Mutating a nanobody against ketohydroxyglutarate aldolase

A negatively charged glutamate stood on one strand of the site, near a greasy patch of isoleucines and a methionine. The target was ketohydroxyglutarate aldolase from Accumulibacter sp., possibly a single domain of it, and the binder was a 124-residue nanobody. All structures and outcomes here were computed, and none was checked by experiment.

Target sequence: MDEAQVQSVIVTIDDAHLADIQSVAHRLGAAGLQVSRVMSTIGIIAGRAPASSIAHLKAVRGVLEIEADREMHAFGGAE

Starting nanobody: QVQLQQSGGGLVQAGGSLRLSCAASGRTSSIIYIGWFRQAPGKEREFVGGINLRSDRTTYADSVRGRFTISRDDAKATVYLQMNSLKPEDTAVYYCATLTIRSGGRLDDAFDIWGQGTQVTVSS

Folding the sequences together gives this model.
């Protein structure tokens, strides 16, 4: 079941909420993110979540972008 | 599966400039963020700045804002730290490090892949 797949998730926090990133982390936790680390200096929250929760997490106030393992691209193209 | 190779650094007079390079190899598409850190002798490692490779957002520590600039060259899978108006207090070993997506319980450290470090020495 795809619901059973828990994914590593990186959440980028928007500039307006960098000063209260711990509140954003709390809201993400309430929405189903298993928060692993809050990196307040760089505005990133790392954690794990079921694939089915990603859409709900994206709607949390303060979230600019959410990226999961299988959708990541940085340098170069997809393999 | 990701490796980081640093280059650049050296000795420079106060007011001078240096550019550090951080070249990534391996599974580079998994890299989300590249950060720069520095550690002076007897001090804790401190964040210098970084770039989110998905959004292009850069972030800088207050101590370097306006003097240091981070840029990227995707063809070379390389991130640069341009350091201008250098001061003696910028003397440190500089590291680049990456944040990647990992599964499982290896999330004790936000940055899991580190370059080898490069010495920057700023003389007065």
């Amino acid at each position: 079941m795809d619901e059973a797949q828990v994914q590593s998730v990186i959440v980028t926090i928007d500039d307006a909420h960098l000063a209260d990133i711990q509140s954003v982390a709390h809201r993400l936790g309430a929405a189903g993110l298993q928060v692993s680390r809050v990196m307040s200096t760089i505005g990133i929250i790392a954690g794990r979540a079921p694939a089915s929760s990603i859409a709900h997490l994206k709607a949390v106030r303060g979230v600019l972008e959410i990226e999961a393992d299988r959708e990541m691209h940085a340098f170069g193209g997809a393999e | 599966q990701v490796q980081l190779q640093q280059s650049g650094g050296g000795l420079v007079q106060a007011g001078g400039s240096l550019r550090l390079s951080c070249a990534a190899s391996g599974r580079t598409s998994s890299i989300i963020y590249i950060g720069w850190f520095r550690q002076a002798p007897g001090k804790e490692r401190e964040f210098v700045g970084g770039i989110n490779l998905r959004s292009d957002r850069t972030t800088y520590a207050d101590s370097v804002r306006g003097r240091f600039t981070i840029s990227r060259d995707d063809a070379k899978a390389t991130v640069y730290l341009q350091m201008n108006s250098l001061k003696p207090e910028d003397t440190a070993v500089y590291y680049c490090a990456t944040l990647t997506i990992r599964s499982g319980g290896r999330l004790d450290d936000a940055f899991d892949i580190w370059g080898q470090g490069t010495q920057v020495t700023v003389s007065s």

Numbering ran sequentially along each chain, with no antibody scheme. At the start, the binder's CDR1 and CDR3 loops covered target I10, M39, I42 and I44, while CDR2 arginines paired with target E67 and D15. A script chose the mutations, all in the binder, and each variant was compared with the current lead, initially the starting nanobody.

With L99->N and R102->S in CDR3, predicted affinity fell. L99 had rested against target I10, M39 and I44, whereas R102 had no steady partner. The variant could not be placed reliably on the target. A polar amide is a poor match for three greasy side chains, which made L99->N the likelier cause.

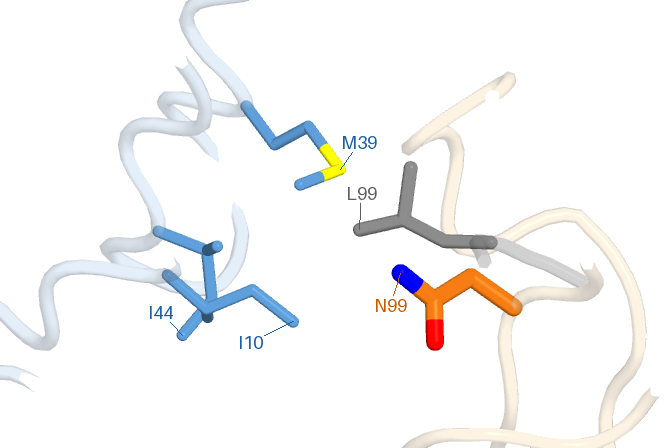
L99->N beside target I10, M39 and I44, with the old side chain gray, the new one orange and target residues blue. Only one of the repeated predictions is pictured each time, with dashes for its possible hydrogen bonds; a bond that most other predictions lack is treated as absent in the text.

Y33->H, L53->I and I101->K were together disfavored by the calculation, and the binding mode became uncertain. Y33 in CDR1 had covered target I42 and I44, L53 in CDR2 had met target A74 and F75, and I101 in CDR3 had spanned target S8 to I10, A68, D69 and M72. Bringing polarity and charge into largely nonpolar contacts may have been costly.

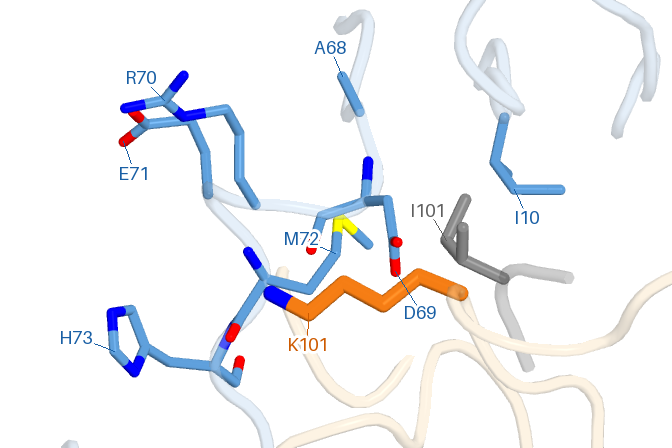
I101->K, laid onto the earlier pose, with target I10 and A68 to H73.

S29->I in CDR1 and A110->Q in CDR3 left predicted affinity about level. Position 29 lost its backbone hydrogen bond to target A74, and Q110 only grazed target R37 and M39, where alanine had packed against M39. Binder T28 also left target F75, suggesting that this edge of the interface was dispensable.

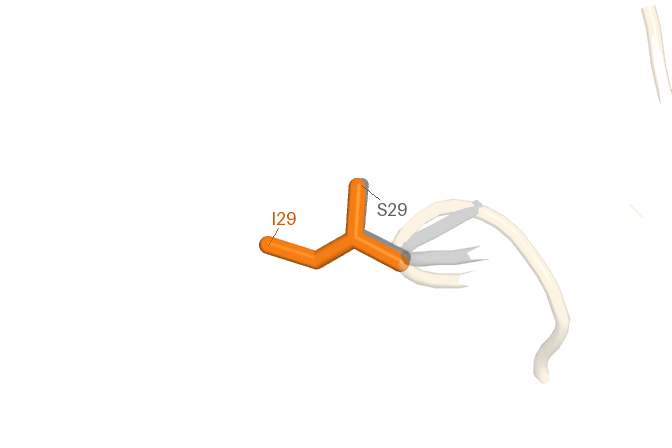
S29->I, with the old binder laid onto the new pose and no target residue near enough to draw.

I31->S and Y33->F, both in CDR1, raised predicted affinity and became the current lead. S31 gave up the contact with target F75, F33 kept the ring on target I42 and I44, and binder R57 gained packing against target L18. Shedding a hydroxyl beside two isoleucines made chemical sense, but neither mutation was tested alone.

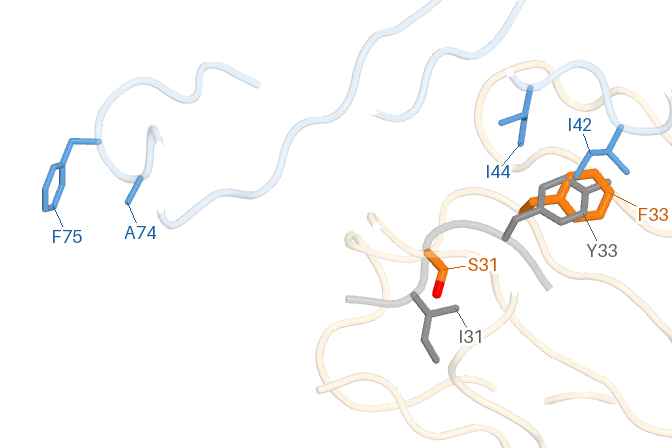
Y33->F and I31->S with target I42, I44, A74 and F75.

The CDR3 pair I101->P and R106->I was disfavored by the calculation. I101 had lain on target S8, I10, A68 and D69, and R106 had formed a backbone hydrogen bond with target R37. No dependable pose emerged, perhaps because proline restricted the backbone in a way this version of the loop could not absorb.

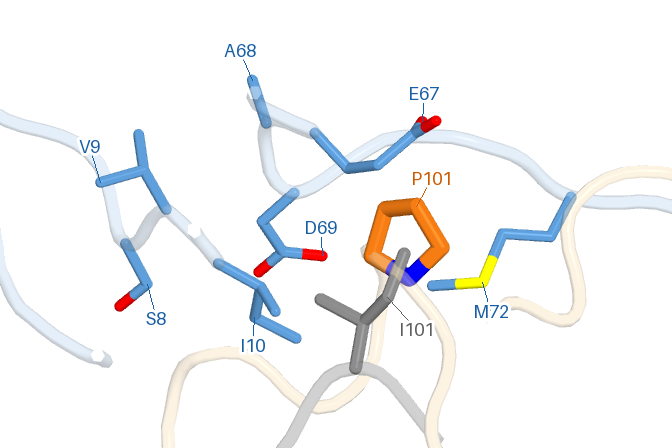
I101->P with target S8 to I10, E67 to D69 and M72.

F33->Y, I101->F and R106->S made no appreciable difference to predicted affinity. Y33 covered the same target isoleucines, and the larger F101 kept the old contacts while reaching target V9 and E67. S106 preserved the bond to target R37, as a backbone interaction need not depend on the side chain.

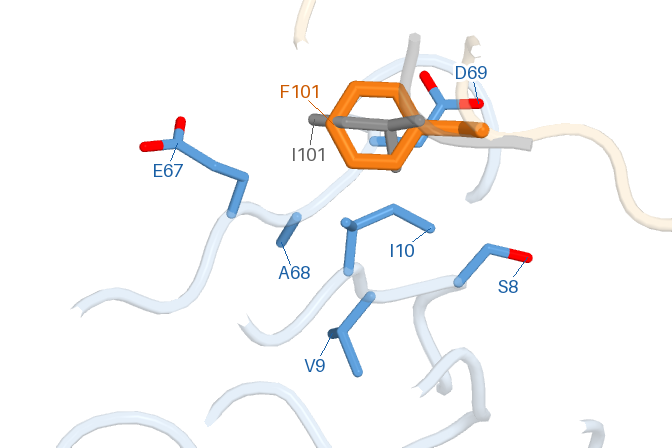
I101->F with target S8 to I10 and E67 to D69.

After T59->V in CDR2 and T100->L in CDR3, predicted affinity fell and the pose was left in doubt. T59 had only brushed target T41 and I42, and T100 target I10. Such light contacts did not explain the result, though the lost hydroxyls might have helped shape the loops.

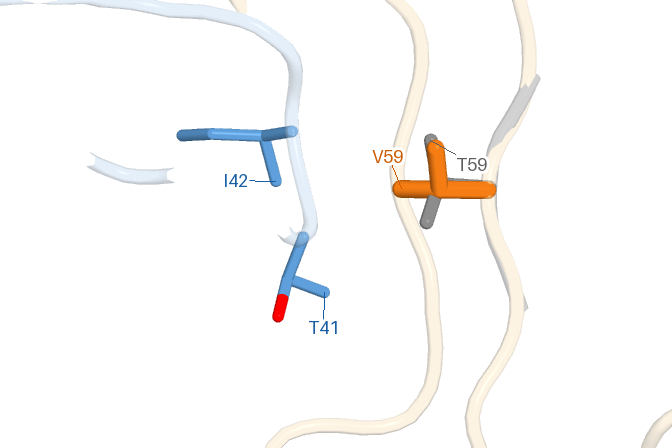
T59->V, laid onto the earlier pose, with target T41 and I42.

The calculation disfavored F33->L with I101->L and found no convincing placement for the variant. Both positions stayed hydrophobic, so shape was the more plausible issue. Leucine offered less surface than a ring to target I42 and I44, and it branched differently from the isoleucine that had lain on target I10.

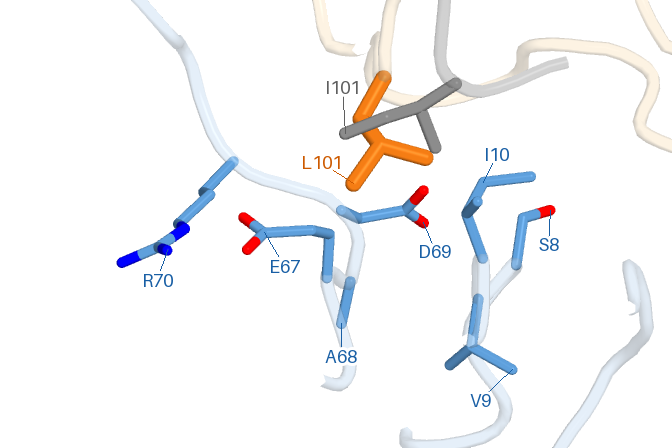
I101->L with target S8 to I10 and E67 to R70.

F33->Y with G105->W in CDR3 held predicted affinity roughly steady. Y33 again sat on target I42 and I44. W105 traded glycine's backbone bond to target R37 for packing on target S8, which binder I101 left. Binder R102 gained a salt bridge to target D69 and A110 met target M39, so gains and losses may have cancelled.

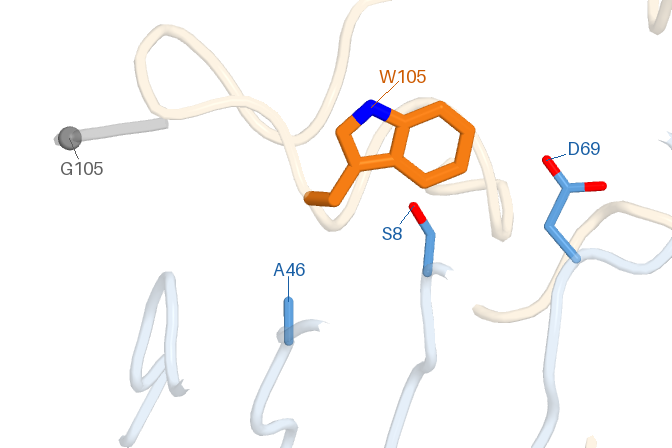
G105->W, with the old binder laid onto the new pose, beside target S8, A46 and D69.

With S31->I in CDR1 and S55->A in CDR2, predicted affinity rose sharply, and both entered the current lead. Neither residue at 31 held a steady contact, and A55 skimmed target T12 and L64 just as serine had. Binder I101 even lost target A68. The contacts did not account for the gain, although removing a hydroxyl near a leucine could have helped.

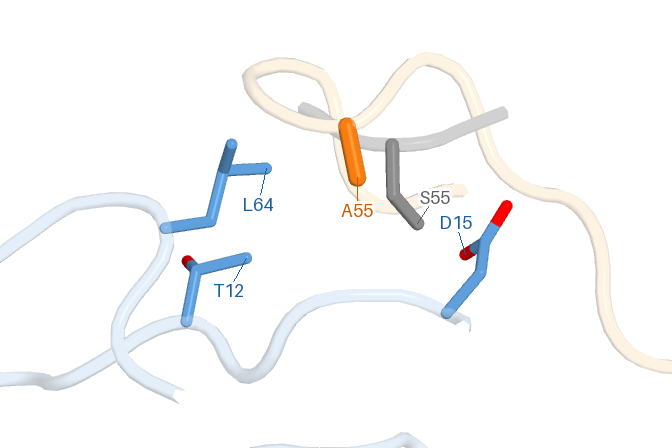
S55->A with target T12, D15 and L64.

I32->V, R57->L and R102->L were strongly disfavored, with no trustworthy pose. I32 in CDR1 had packed against target I10 and E67, and R102 had made a backbone bond to target R37. R57 in CDR2 had bonded to the backbone of target I13 and G43, paired with D15 and leaned on L18. Leucine could supply neither its charge nor its hydrogen bonds, probably a major loss.

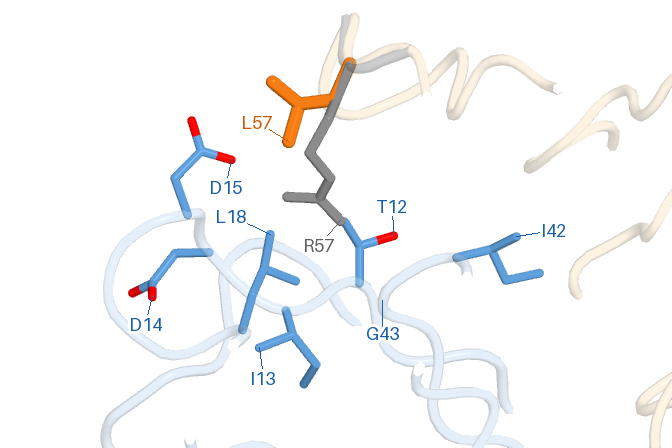
R57->L, laid onto the earlier pose, with target T12 to D15, L18, I42 and G43.

I101->P, R106->I and A110->G, all in CDR3, were favored by the calculation and carried into the current lead. The pose shifted, with P101 lying on target E67, A68 and D69, where isoleucine had met S8 and A46. I106 lost the bond to target R37, and G110 loosened its packing there. Elsewhere, binder R57 and T59 engaged target I42, and R27 reached target E79. The first two mutations had been disfavored earlier, so their effect apparently depended on the flexible glycine or the changes at 31 and 55.

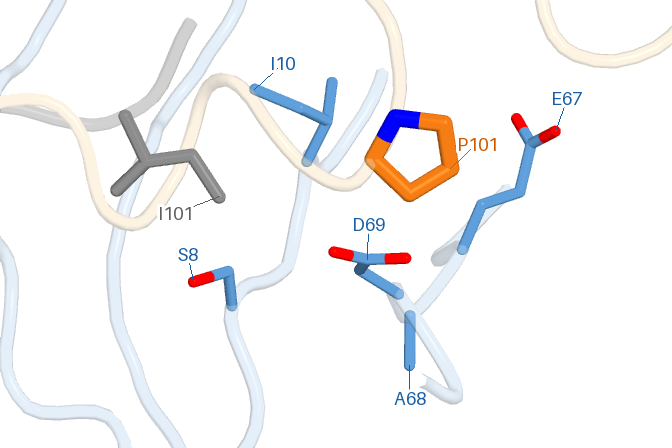
I101->P, with the old binder laid onto the new pose, beside target S8, I10 and E67 to D69.

R27->H in CDR1 and G104->K in CDR3 lowered predicted affinity. R27 had packed on target E79 and bonded to its backbone, whereas H27 merely grazed target E71. G104 had skimmed target S8 to I10, S36 and A46 to R48, but lysine brushed only S8 and D69, perhaps lacking room to lie so close. A new salt bridge from binder D109 to target R37 did not compensate.

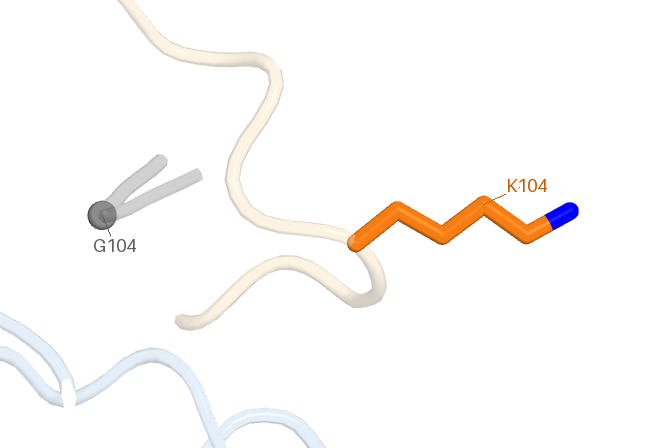
G104->K, with the old binder laid onto the new pose and no target residue within drawing range.

Predicted affinity rose with I34->T in CDR1 and L107->G and G110->L in CDR3, which all joined the current lead. T34 and G107 had no steady partners. L110, however, packed against target R37, M39 and A46, where glycine had hardly made contact. Covering that largely nonpolar surface was the likeliest benefit, despite binder N52 losing its bond to target T12 and framework F47 leaving target T41.

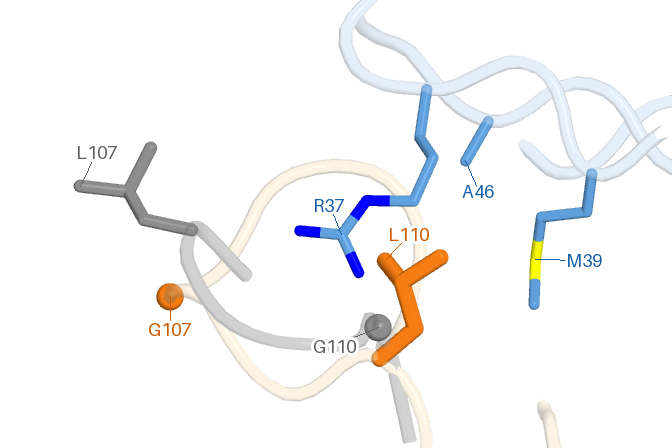
G110->L and L107->G with target R37, M39 and A46.

I32->L with T59->P sent predicted affinity steeply down. L32 kept the contacts with target I10 and E67, while P59 moved from target T41 to I42, and binder R57 lost its bond to the I42 backbone. Proline may have distorted CDR2, though a poorer fit of leucine could not be excluded.

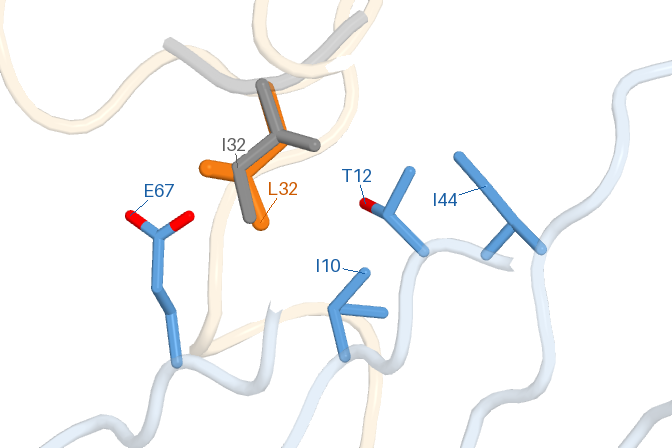
I32->L with target I10, T12, I44 and E67.

F33->W, R54->Y and I106->M were heavily disfavored by the calculation. W33 still covered target I42 and I44, and position 106 remained out of steady contact. In CDR2, Y54 touched target E67 but lost arginine's salt bridge to it and the packing on target T12. The missing charge pair was a plausible cause, along with L110 slipping off target R37.

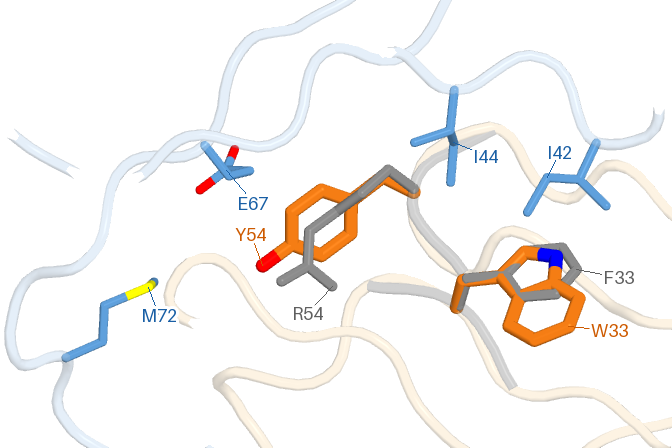
R54->Y and F33->W, with the old binder laid onto the new pose, beside target I42, I44, E67 and M72.

R57->A and I106->F produced a large fall in predicted affinity. Neither residue at 106 had a steady contact, which pointed toward position 57. Alanine scarcely reached target D15, giving up the salt bridge, the bonds to the backbone of target I13 and I42, and the packing on target L18.

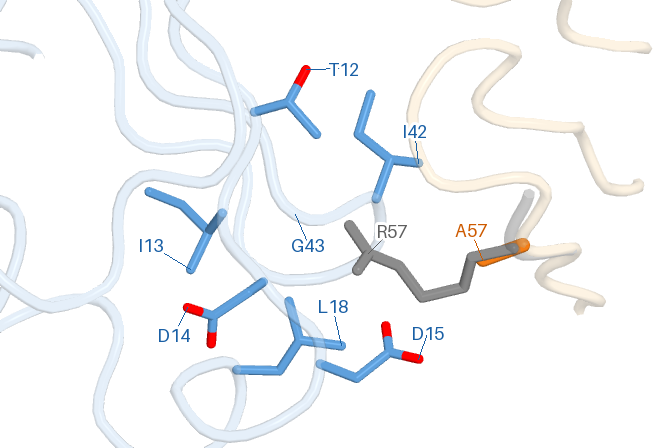
R57->A with target T12 to D15, L18, I42 and G43.

For N52->E in CDR2 with G105->Y, predicted affinity dropped sharply and the pose became unreliable. N52 had sat lightly against target T12 and I42 to I44, a spot with no positive partner for a carboxylate. G105 had made a backbone bond to target S8. Since tryptophan had been tolerated at 105 in an earlier lead, the added charge seemed the likelier problem.

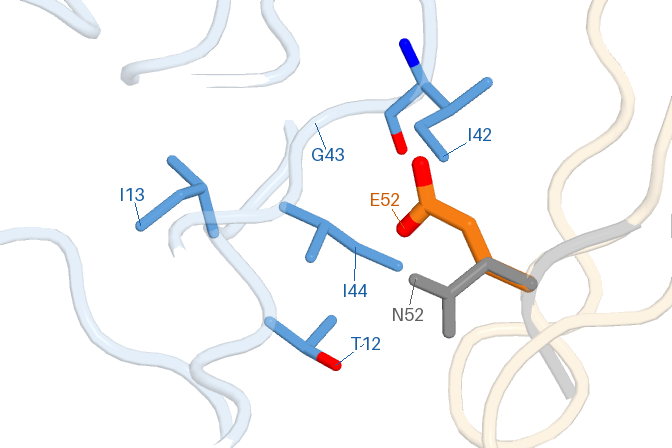
N52->E, laid onto the earlier pose, with target T12, I13 and I42 to I44.

The calculation disfavored R27->T with F33->L. T27 lost a faint contact with target E79, and L33 lay on target M39 and I42 instead of I42 and I44. Binder N52 and R57 gained contacts with target I42, yet these apparently did not make up for the changes, of which uncovering I44 was the more evident.

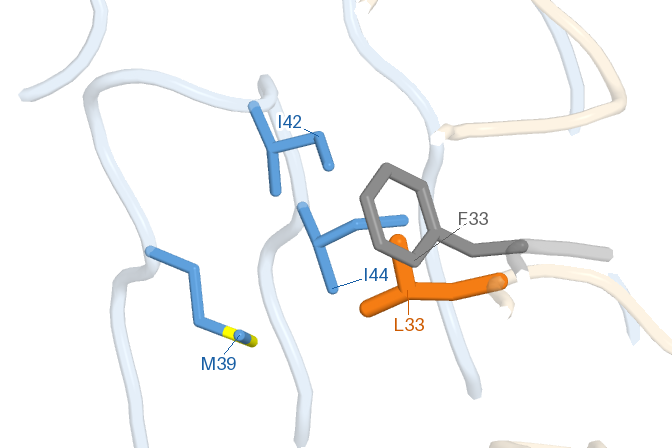
F33->L with target M39, I42 and I44.

The best design overall was the lead completed by I34->T, L107->G and G110->L. It differed from the start by Y33->F, I34->T, S55->A, I101->P, R106->I, L107->G and A110->L, and had a confidently modelled interface and much higher predicted affinity.

Final nanobody: QVQLQQSGGGLVQAGGSLRLSCAASGRTSSIIFTGWFRQAPGKEREFVGGINLRADRTTYADSVRGRFTISRDDAKATVYLQMNSLKPEDTAVYYCATLTPRSGGIGDDLFDIWGQGTQVTVSS

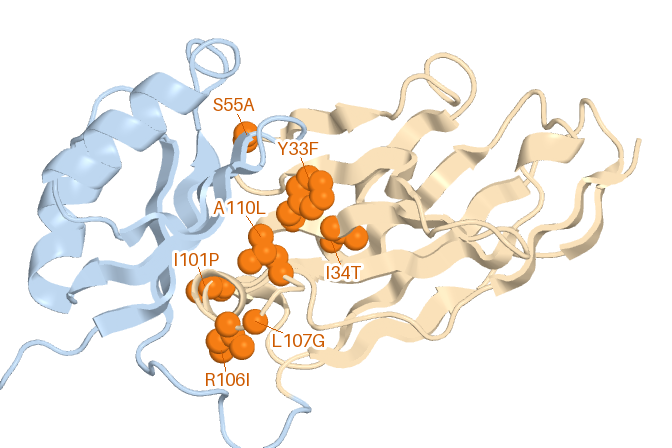
The final complex, with the target pale blue, the binder pale orange and side chains that differed from the start as orange spheres.

Taken together, the predictions favored a hydrophobic center flanked by positive charges, though mutations always came in groups and single-position preferences remained inferences. Binder R57 paired with target D15 and bonded to the neighboring backbone, and R54 paired with target E67. Between them, the target's isoleucines suited binder I32 on I10 and a phenylalanine or tyrosine at 33 on I42 and I44. In CDR3, the favored arrangement put L110 over target R37, M39 and A46 and, given the right surrounding sequence, P101 along target E67 to D69. Backbone bonds from binder G105 to target S8 and from D108 to target R37 completed the fit, and small A55 accompanied the largest gain.

The predictions went against variants that removed either CDR2 arginine, put leucine, histidine or tryptophan at binder position 33, or placed a charge at 52, 101 or 104. Those with asparagine at 99, or valine or proline in place of T59, were also disfavored.